Interviewer: The surface this binder covers is a helix rich in acidic side chains, with hydrophobic ones between them and a strand and loop alongside. It belongs to the nucleoid-associated protein DW133_09715 from Pseudomonadota, and the binder is a nanobody.

The target sequence: MRGNFSGLLAQAQKMQKNVERAQAELANIEVTGEAGAGMVKITVTCKHEAKRVEIDPSLLSGSEDDKEMLEDLIAAAINDAAHKAEAAAQQKMREATAGMPLPPGMKLPF

The starting nanobody: QVQLVESGGGLVQAGGSLRLSCAASGSIVSENTMGWYRQAPGKQRELVAAITSRGKLHYADSVKGRFTLSRDNAKNTVYLQMNSLKPEDTAVYYCNVILDVDYWGQGTQVTVSS

This is the structural model for those sequences.
Amino acid sequence: MRGNFSGLLAQAQKMQKNVERAQAELANIEVTGEAGAGMVKITVTCKHEAKRVEIDPSLLSGSEDDKEMLEDLIAAAINDAAHKAEAAAQQKMREATAGMPLPPGMKLPF
Amino acid sequence: QVQLVESGGGLVQAGGSLRLSCAASGSIVSENTMGWYRQAPGKQRELVAAITSRGKLHYADSVKGRFTLSRDNAKNTVYLQMNSLKPEDTAVYYCNVILDVDYWGQGTQVTVSS
Repeated sequence: MRGNFSGLLAQAQKMQKNVERAQAELANIEVTGEAGAGMVKITVTCKHEAKRVEIDPSLLSGSEDDKEMLEDLIAAAINDAAHKAEAAAQQKMREATAGMPLPPGMKLPF
Repeated sequence: QVQLVESGGGLVQAGGSLRLSCAASGSIVSENTMGWYRQAPGKQRELVAAITSRGKLHYADSVKGRFTLSRDNAKNTVYLQMNSLKPEDTAVYYCNVILDVDYWGQGTQVTVSS
């Protein structure tokens, strides 16, 4: 029965390498969260690193009303970006594990 | 789940007025920043007016001085009073919580004839 154990080890090592590659690629996947129909846009990676913030000039009047509105829109755009990043990361991980069912008792390293 | 229902749209001549209503379930209006959006055919949705939970207001430049957003916490409703309407205000109008970017109601159609 020795060959069966070697096959399981090779499959587990390939799965681990695929997951590690996908995790490394997450830093290169960007998503853009938006709020206010695009008045605030925030681009982040799937490792949650912020890359760019865009703010519609109409929010930059200097009034206290526009300041408070901008703060709310930033919070909404951050949440949208976080949700999109999680969804993109989950899709990437599903692709990395496609067609390789886990042997009984094995778990993904993430 | 929170539901928002827009109403009050219709056909009006240029220069006319309409009052849109957004009825919400629960205490959504008093606890959140609420926005009115519009989308004309073939165009992107845009934020028209918004009111924070503390009552601060923002208006798009194209509607300043013509539109007034107000809130009635007792009825859990926000209103958009639209005066001096122009044909370019023709759109489907949507109400939403600013923090919610994914879920949209059917909206209410506003049509302004020349």

How should I read your answers?

Designer: Nothing here is measured: the structures and every effect on binding are computed predictions. Residues are numbered sequentially along each chain, without an antibody scheme.

Interviewer: The first round is S53R, at a CDR2 serine with no lasting target contact. Could it boost binding?

Designer: No, it is predicted to reduce binding. Arg53 forms salt bridges with the target's Glu68 and Asp72, but the binder's His58 loses its hydrogen bond to the target's Asp66 and its contact with Leu59. The new bridges may cost more nearby than they bring.

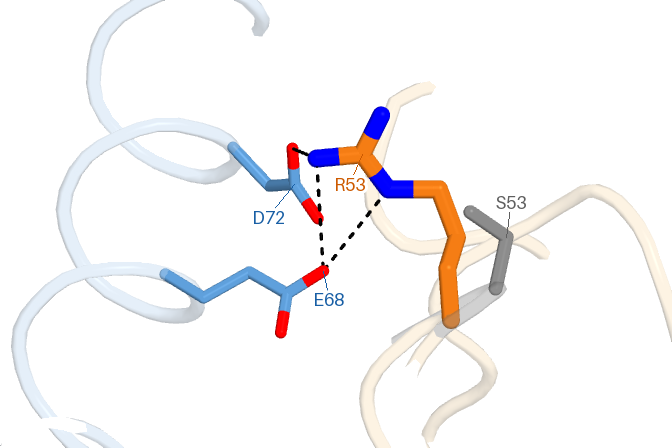
S53R beside the target's Glu68 and Asp72, with the old side chain gray, the new one orange and target residues blue. The close-ups each come from a single predicted structure, whose polar contacts are dashed; the description keeps to bonds found in a majority of the models.

Interviewer: Lys56, also in CDR2, rests against the target's Asp65 and Glu68. Briefly: K56R and binding?

Designer: Little predicted effect. Arginine keeps those contacts and adds salt bridges to Glu64, Asp65 and Glu68, while the binder's Arg54 loses its bridge to Glu68. Gain and loss may cancel, and Lys56 stays.

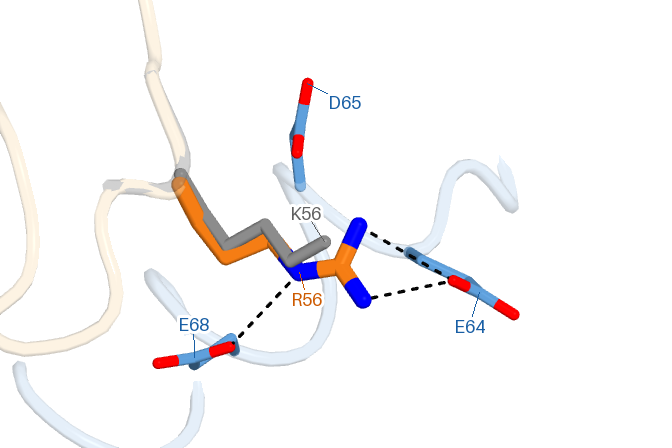
K56R with the target's Glu64, Asp65 and Glu68.

Interviewer: Val101 in CDR3 touches the target's Ala35 and Asp80. Is V101T something I'd regret ordering?

Designer: Probably; predicted binding gets worse. Threonine holds no steady contact with the target. It is about valine's size but trades a methyl for a hydroxyl, which suggests this spot prefers a nonpolar surface.

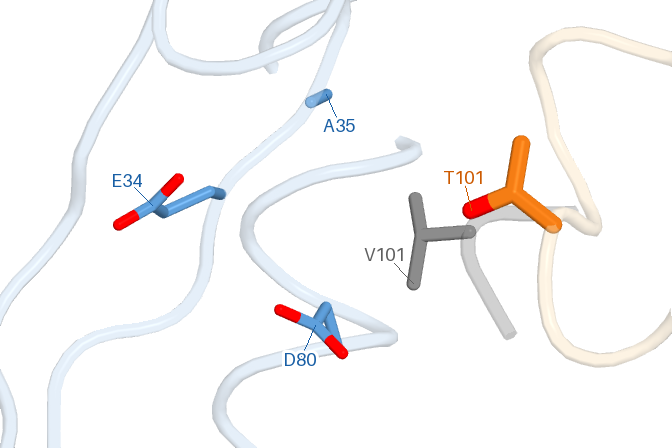
V101T with the target's Glu34, Ala35 and Asp80.

Interviewer: Next, R54Y comes with V101I. Arg54 in CDR2 lies against the target's Glu68 and pairs with its charge, and Val101 touches Ala35 and Asp80. Would they help or hurt?

Designer: Hurt, and badly, in the prediction. No reliable bound arrangement emerges, so there are no contacts to interpret and neither edit can be singled out.

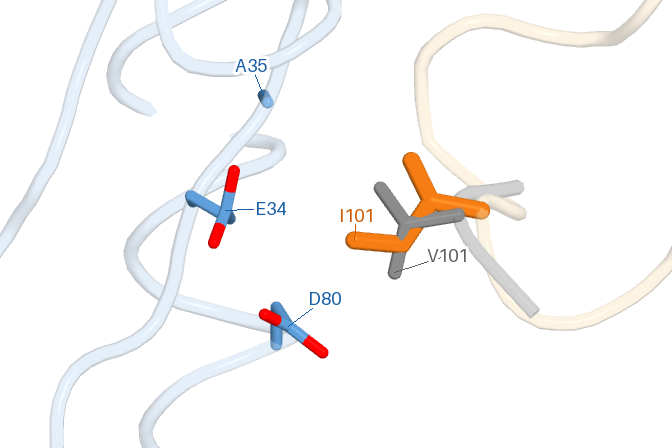
V101I with the target's Glu34, Ala35 and Asp80.

Interviewer: Does V101L alone, replacing that same valine against Ala35 and Asp80, make this a weaker binder?

Designer: Yes, it is predicted to be weaker. Leucine fails to settle on the target, so being hydrophobic is apparently not enough. With threonine also worse, I infer that valine's compact shape and nonpolar character both matter.

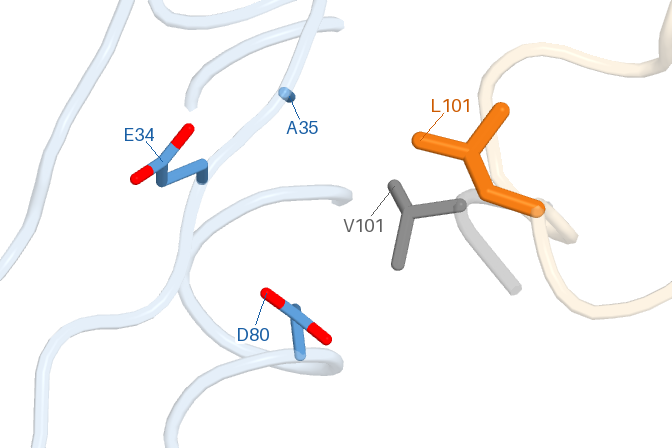
V101L with the target's Glu34, Ala35 and Asp80.

Interviewer: Ile98 in CDR3 sits on the target's Leu73. We're deciding what to keep, so should I98M bind worse than the running best?

Designer: Yes, it is expected to bind worse. Methionine keeps Leu73 and reaches Gly36, and the binder's Arg54 gains bridges to Glu71 and Asp72. But the binder's Thr33 comes off the target's Met69, and Val101 off Asp80. The longer chain may disturb the packing around it.

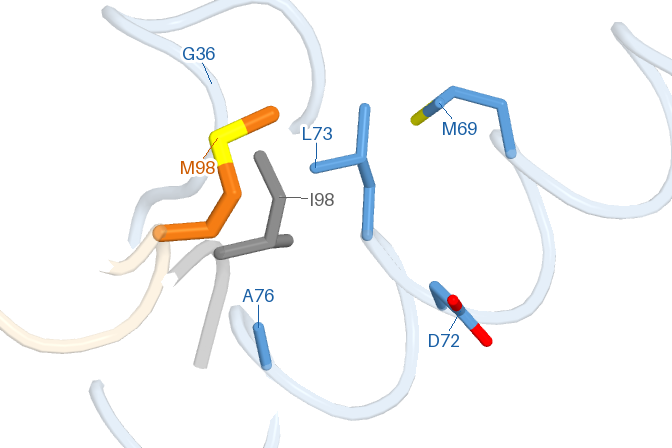
I98M with the target's Gly36, Met69, Asp72, Leu73 and Ala76.

Interviewer: R54L replaces the arginine that leans on the target's Glu68 and forms a salt bridge with it. Could that strengthen binding?

Designer: No, the modelled binding is weaker. Leucine still touches Glu68 but cannot pair with its charge, and the binder's Lys56 and His58 lose contact with Glu68 and Leu59, respectively. A positive side chain probably suits this acidic stretch better.

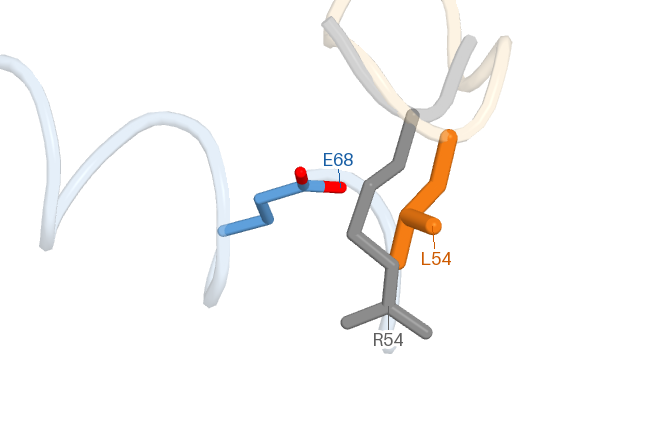
R54L with the target's Glu68.

Interviewer: Back to Ile98, on the target's Leu73. In short, I98Y and binding?

Designer: Predicted to impair it severely. The complex has no dependable pose, so contacts can't explain it. My guess is that a large ring with a hydroxyl fits poorly where isoleucine sits.

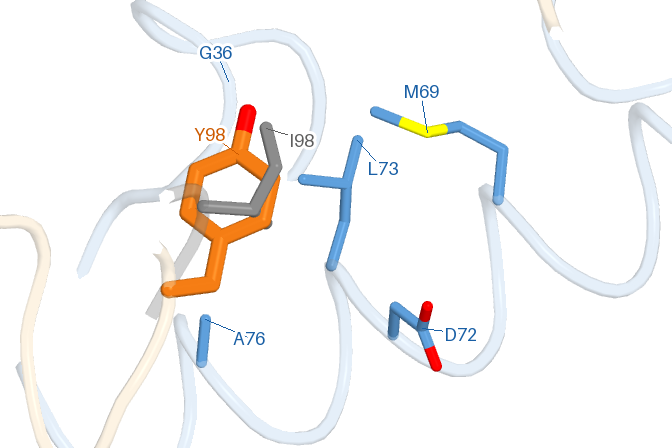
I98Y with the target's Gly36, Met69, Asp72, Leu73 and Ala76.

Interviewer: K56S changes the lysine lying against the target's Asp65 and Glu68. Would I regret ordering it?

Designer: No, it improves predicted binding and becomes the running best. Serine stays against both residues and hydrogen-bonds to each. Since arginine's salt bridges bring no net gain here, a short hydrogen-bond donor seems to serve better than a long, flexible cation.

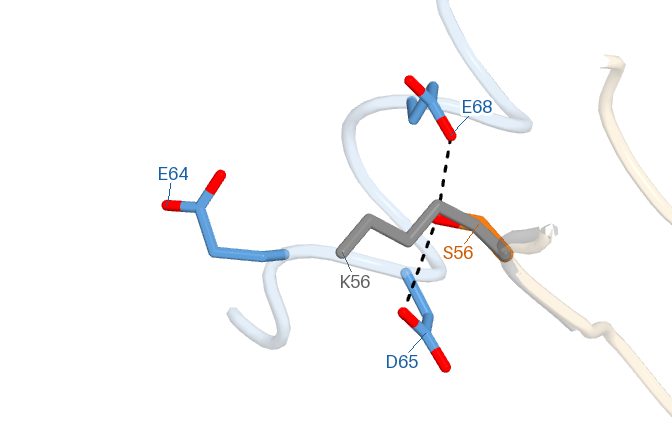
K56S with the target's Glu64, Asp65 and Glu68.

Interviewer: With Ser56 in place, would I98F, again at the isoleucine on the target's Leu73, help or hurt?

Designer: It is expected to hurt. Phenylalanine touches Leu73 and Met69, but the binder's Thr33 loses Met69 and its Leu99 loses Ala75. Methionine, tyrosine and phenylalanine all fare worse, suggesting little room for anything longer or bulkier than isoleucine.

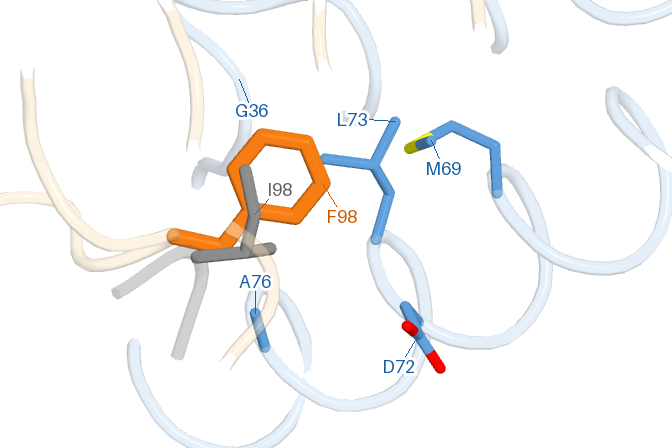
I98F with the target's Gly36, Met69, Asp72, Leu73 and Ala76.

Interviewer: Now A50P with T52S, both in CDR2. Ala50 touches the target's Met69, while Thr52 contacts Met69 and Glu68 and hydrogen-bonds to the latter. Does the pair weaken the binder?

Designer: Yes, the prediction is much weaker binding. Proline keeps Met69, but Ser52 only grazes the helix and the hydrogen bond is gone. The binder's Thr33 and Val101 also lose contacts, though Arg54 gains salt bridges. Threonine's lost methyl or proline's constrained backbone could be responsible; this round can't separate them.

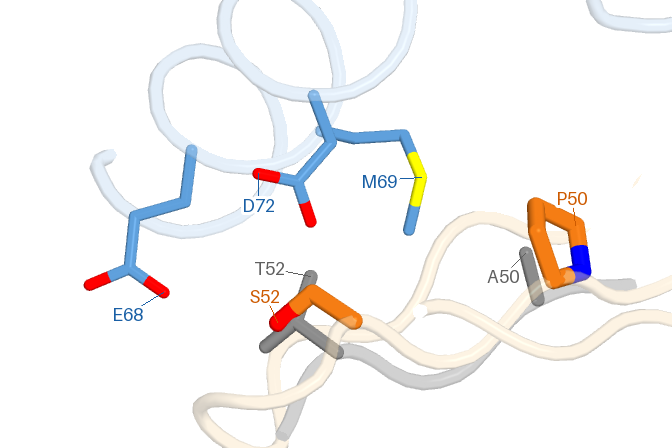
T52S and A50P with the target's Glu68, Met69 and Asp72.

Interviewer: Asp100 in CDR3 has no persistent target contact. Should the D100N variant bind worse than the running best?

Designer: No, it is predicted to bind about the same. Asparagine doesn't engage the target either, though the binder's Leu99 slips off Ala75. The charge seems to matter little in this pose, and Asp100 stays.

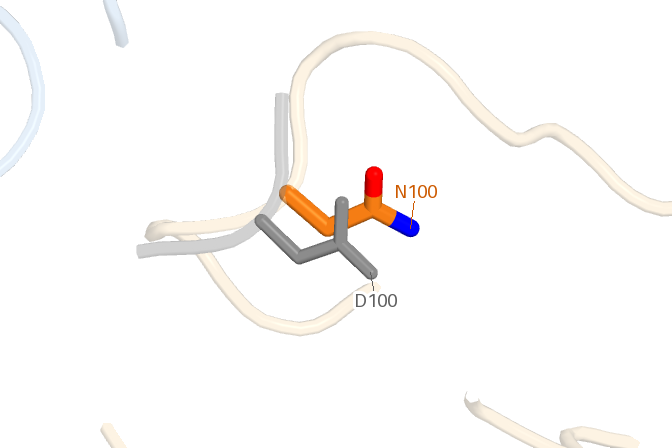
D100N, with no target residue near enough to draw.

Interviewer: Thr33 in CDR1 touches the target's Met69 and hydrogen-bonds to Asp72. Could T33W boost binding?

Designer: No, predicted binding falls sharply, and no trustworthy pose is found. Tryptophan lacks the hydroxyl and is presumably too large for a position so close to the helix.

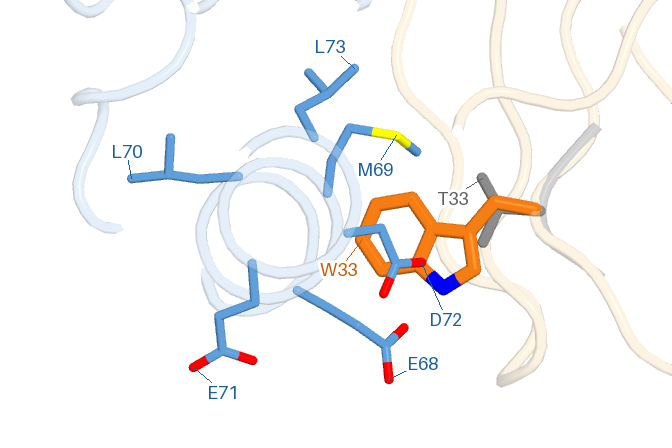
T33W laid onto the earlier design's pose, with the target's Glu68, Met69, Leu70, Glu71, Asp72 and Leu73.

Interviewer: The binder's His58 in CDR2 contacts the target's Met39, Ser58, Leu59 and Met69, and hydrogen-bonds to Asp66. Briefly: H58L?

Designer: It greatly impairs predicted binding. Leucine keeps the methionines but loses Ser58, Leu59 and the bond to Asp66. A new hydrogen bond from the binder's Asp102 to the target's His83 doesn't compensate. The position probably needs a polar group that can reach Asp66.

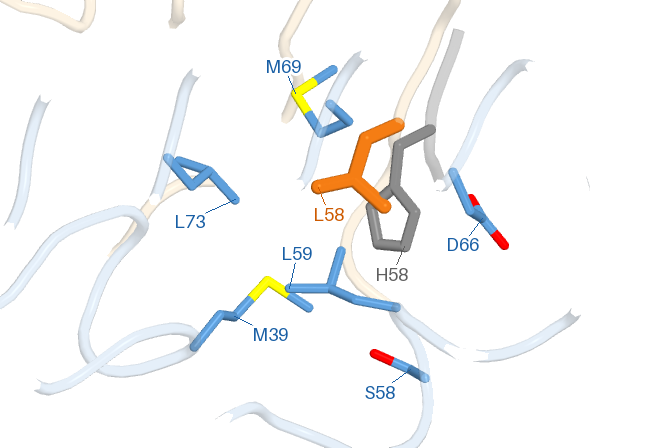
H58L with the target's Met39, Ser58, Leu59, Asp66, Met69 and Leu73.

Interviewer: H58R replaces that same histidine bonded to Asp66. It comes with D102E, at a CDR3 aspartate close to the like charge of the target's Asp80. Would I regret ordering these?

Designer: No, predicted binding improves, and both join Ser56 in the running best. Arg58 forms a salt bridge with Asp66, hydrogen-bonds to the backbone of the target's Ser58 and touches Met69. Glu102 rests on Ala35 and hydrogen-bonds to the Gly36 backbone, no longer close to Asp80.

The pose shifts too. The binder's Ser53 now hydrogen-bonds to Asp72 and its Arg45 meets Ala37, while the Arg54 bridge to Glu68, the Ser56 bond to Asp65 and the Leu47 contact with Gly36 are lost. Better charge matching is a plausible reason for the gain, but neither edit can take the credit alone.

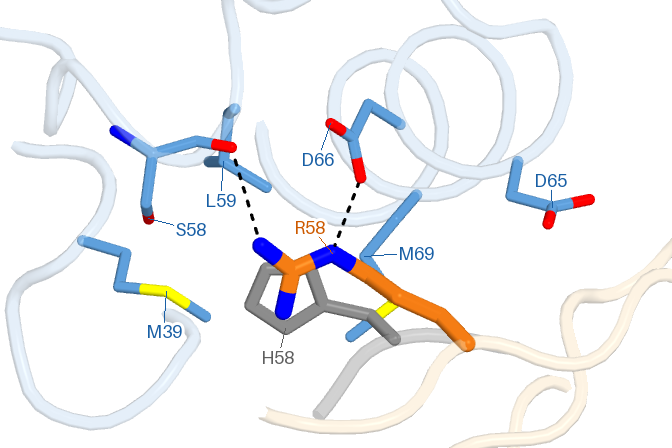
H58R with the target's Met39, Ser58, Leu59, Asp65, Asp66 and Met69.

Interviewer: Then L57H with D100E. Leu57 in CDR2 only brushes the target's Asp65, and Asp100 now makes a backbone hydrogen bond to the target's Asn79. Help or hurt?

Designer: Hurt, by a large predicted margin. His57 still only brushes Asp65, and Glu100 has no steady contact. The pose moves again, restoring the Arg54, Ser56 and Leu47 contacts just lost, but breaking Ser53's bonds to Asp72 and Thr52's contact with Met69. That shift may explain the drop, though I can't assign it to either edit.

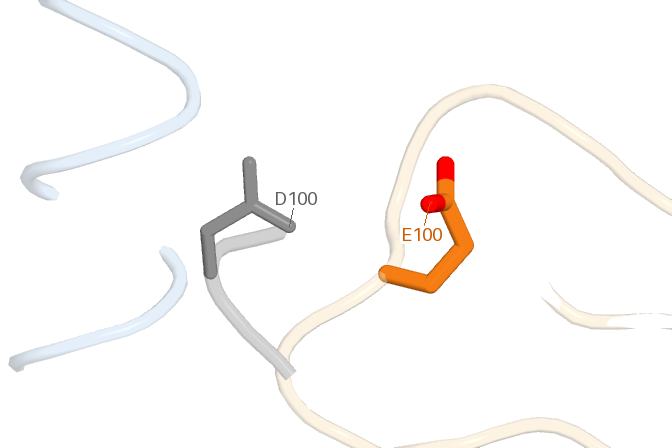
D100E, with the old binder laid onto the new pose and no target residue near enough to draw.

Interviewer: Which design is best overall?

Designer: The one carrying K56S, H58R and D102E. It is predicted to bind far better than the start, with a confidently modelled interface.

Its sequence: QVQLVESGGGLVQAGGSLRLSCAASGSIVSENTMGWYRQAPGKQRELVAAITSRGSLRYADSVKGRFTLSRDNAKNTVYLQMNSLKPEDTAVYYCNVILDVEYWGQGTQVTVSS

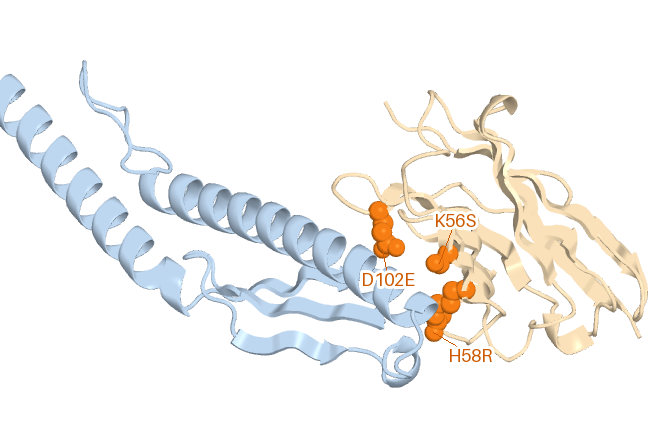
The whole final complex, with the target pale blue, the binder pale orange and side chains that differ from the start as orange spheres.

Interviewer: So what does this target want from a binder?

Designer: The predictions favor close packing around the target's Met69, here from the binder's Thr33, Leu47, Ala50, Thr52 and Arg58, with well-placed polar partners for the surrounding acids. Small hydroxyl side chains supply many of those: Thr33 and Ser53 for Asp72, and Thr52 and Ser56 for Glu68. Arginine suits position 54, finally paired with Glu71, and position 58, paired with Asp66.

In CDR3 they favor compact, branched hydrophobes: Ile98 against the target's Asp72 and Ala76, and Val101 against Asn79 and Asp80. Glu102 reaches the target's Ala35 and Gly36, though its benefit is only seen together with Arg58.

They argue against bulk at binder positions 33 and 98, leucine at 54 or 58, and threonine or leucine at 101. They also warn against adding arginine just because the target is acidic: at 53 and 56 it makes new salt bridges without improving predicted binding.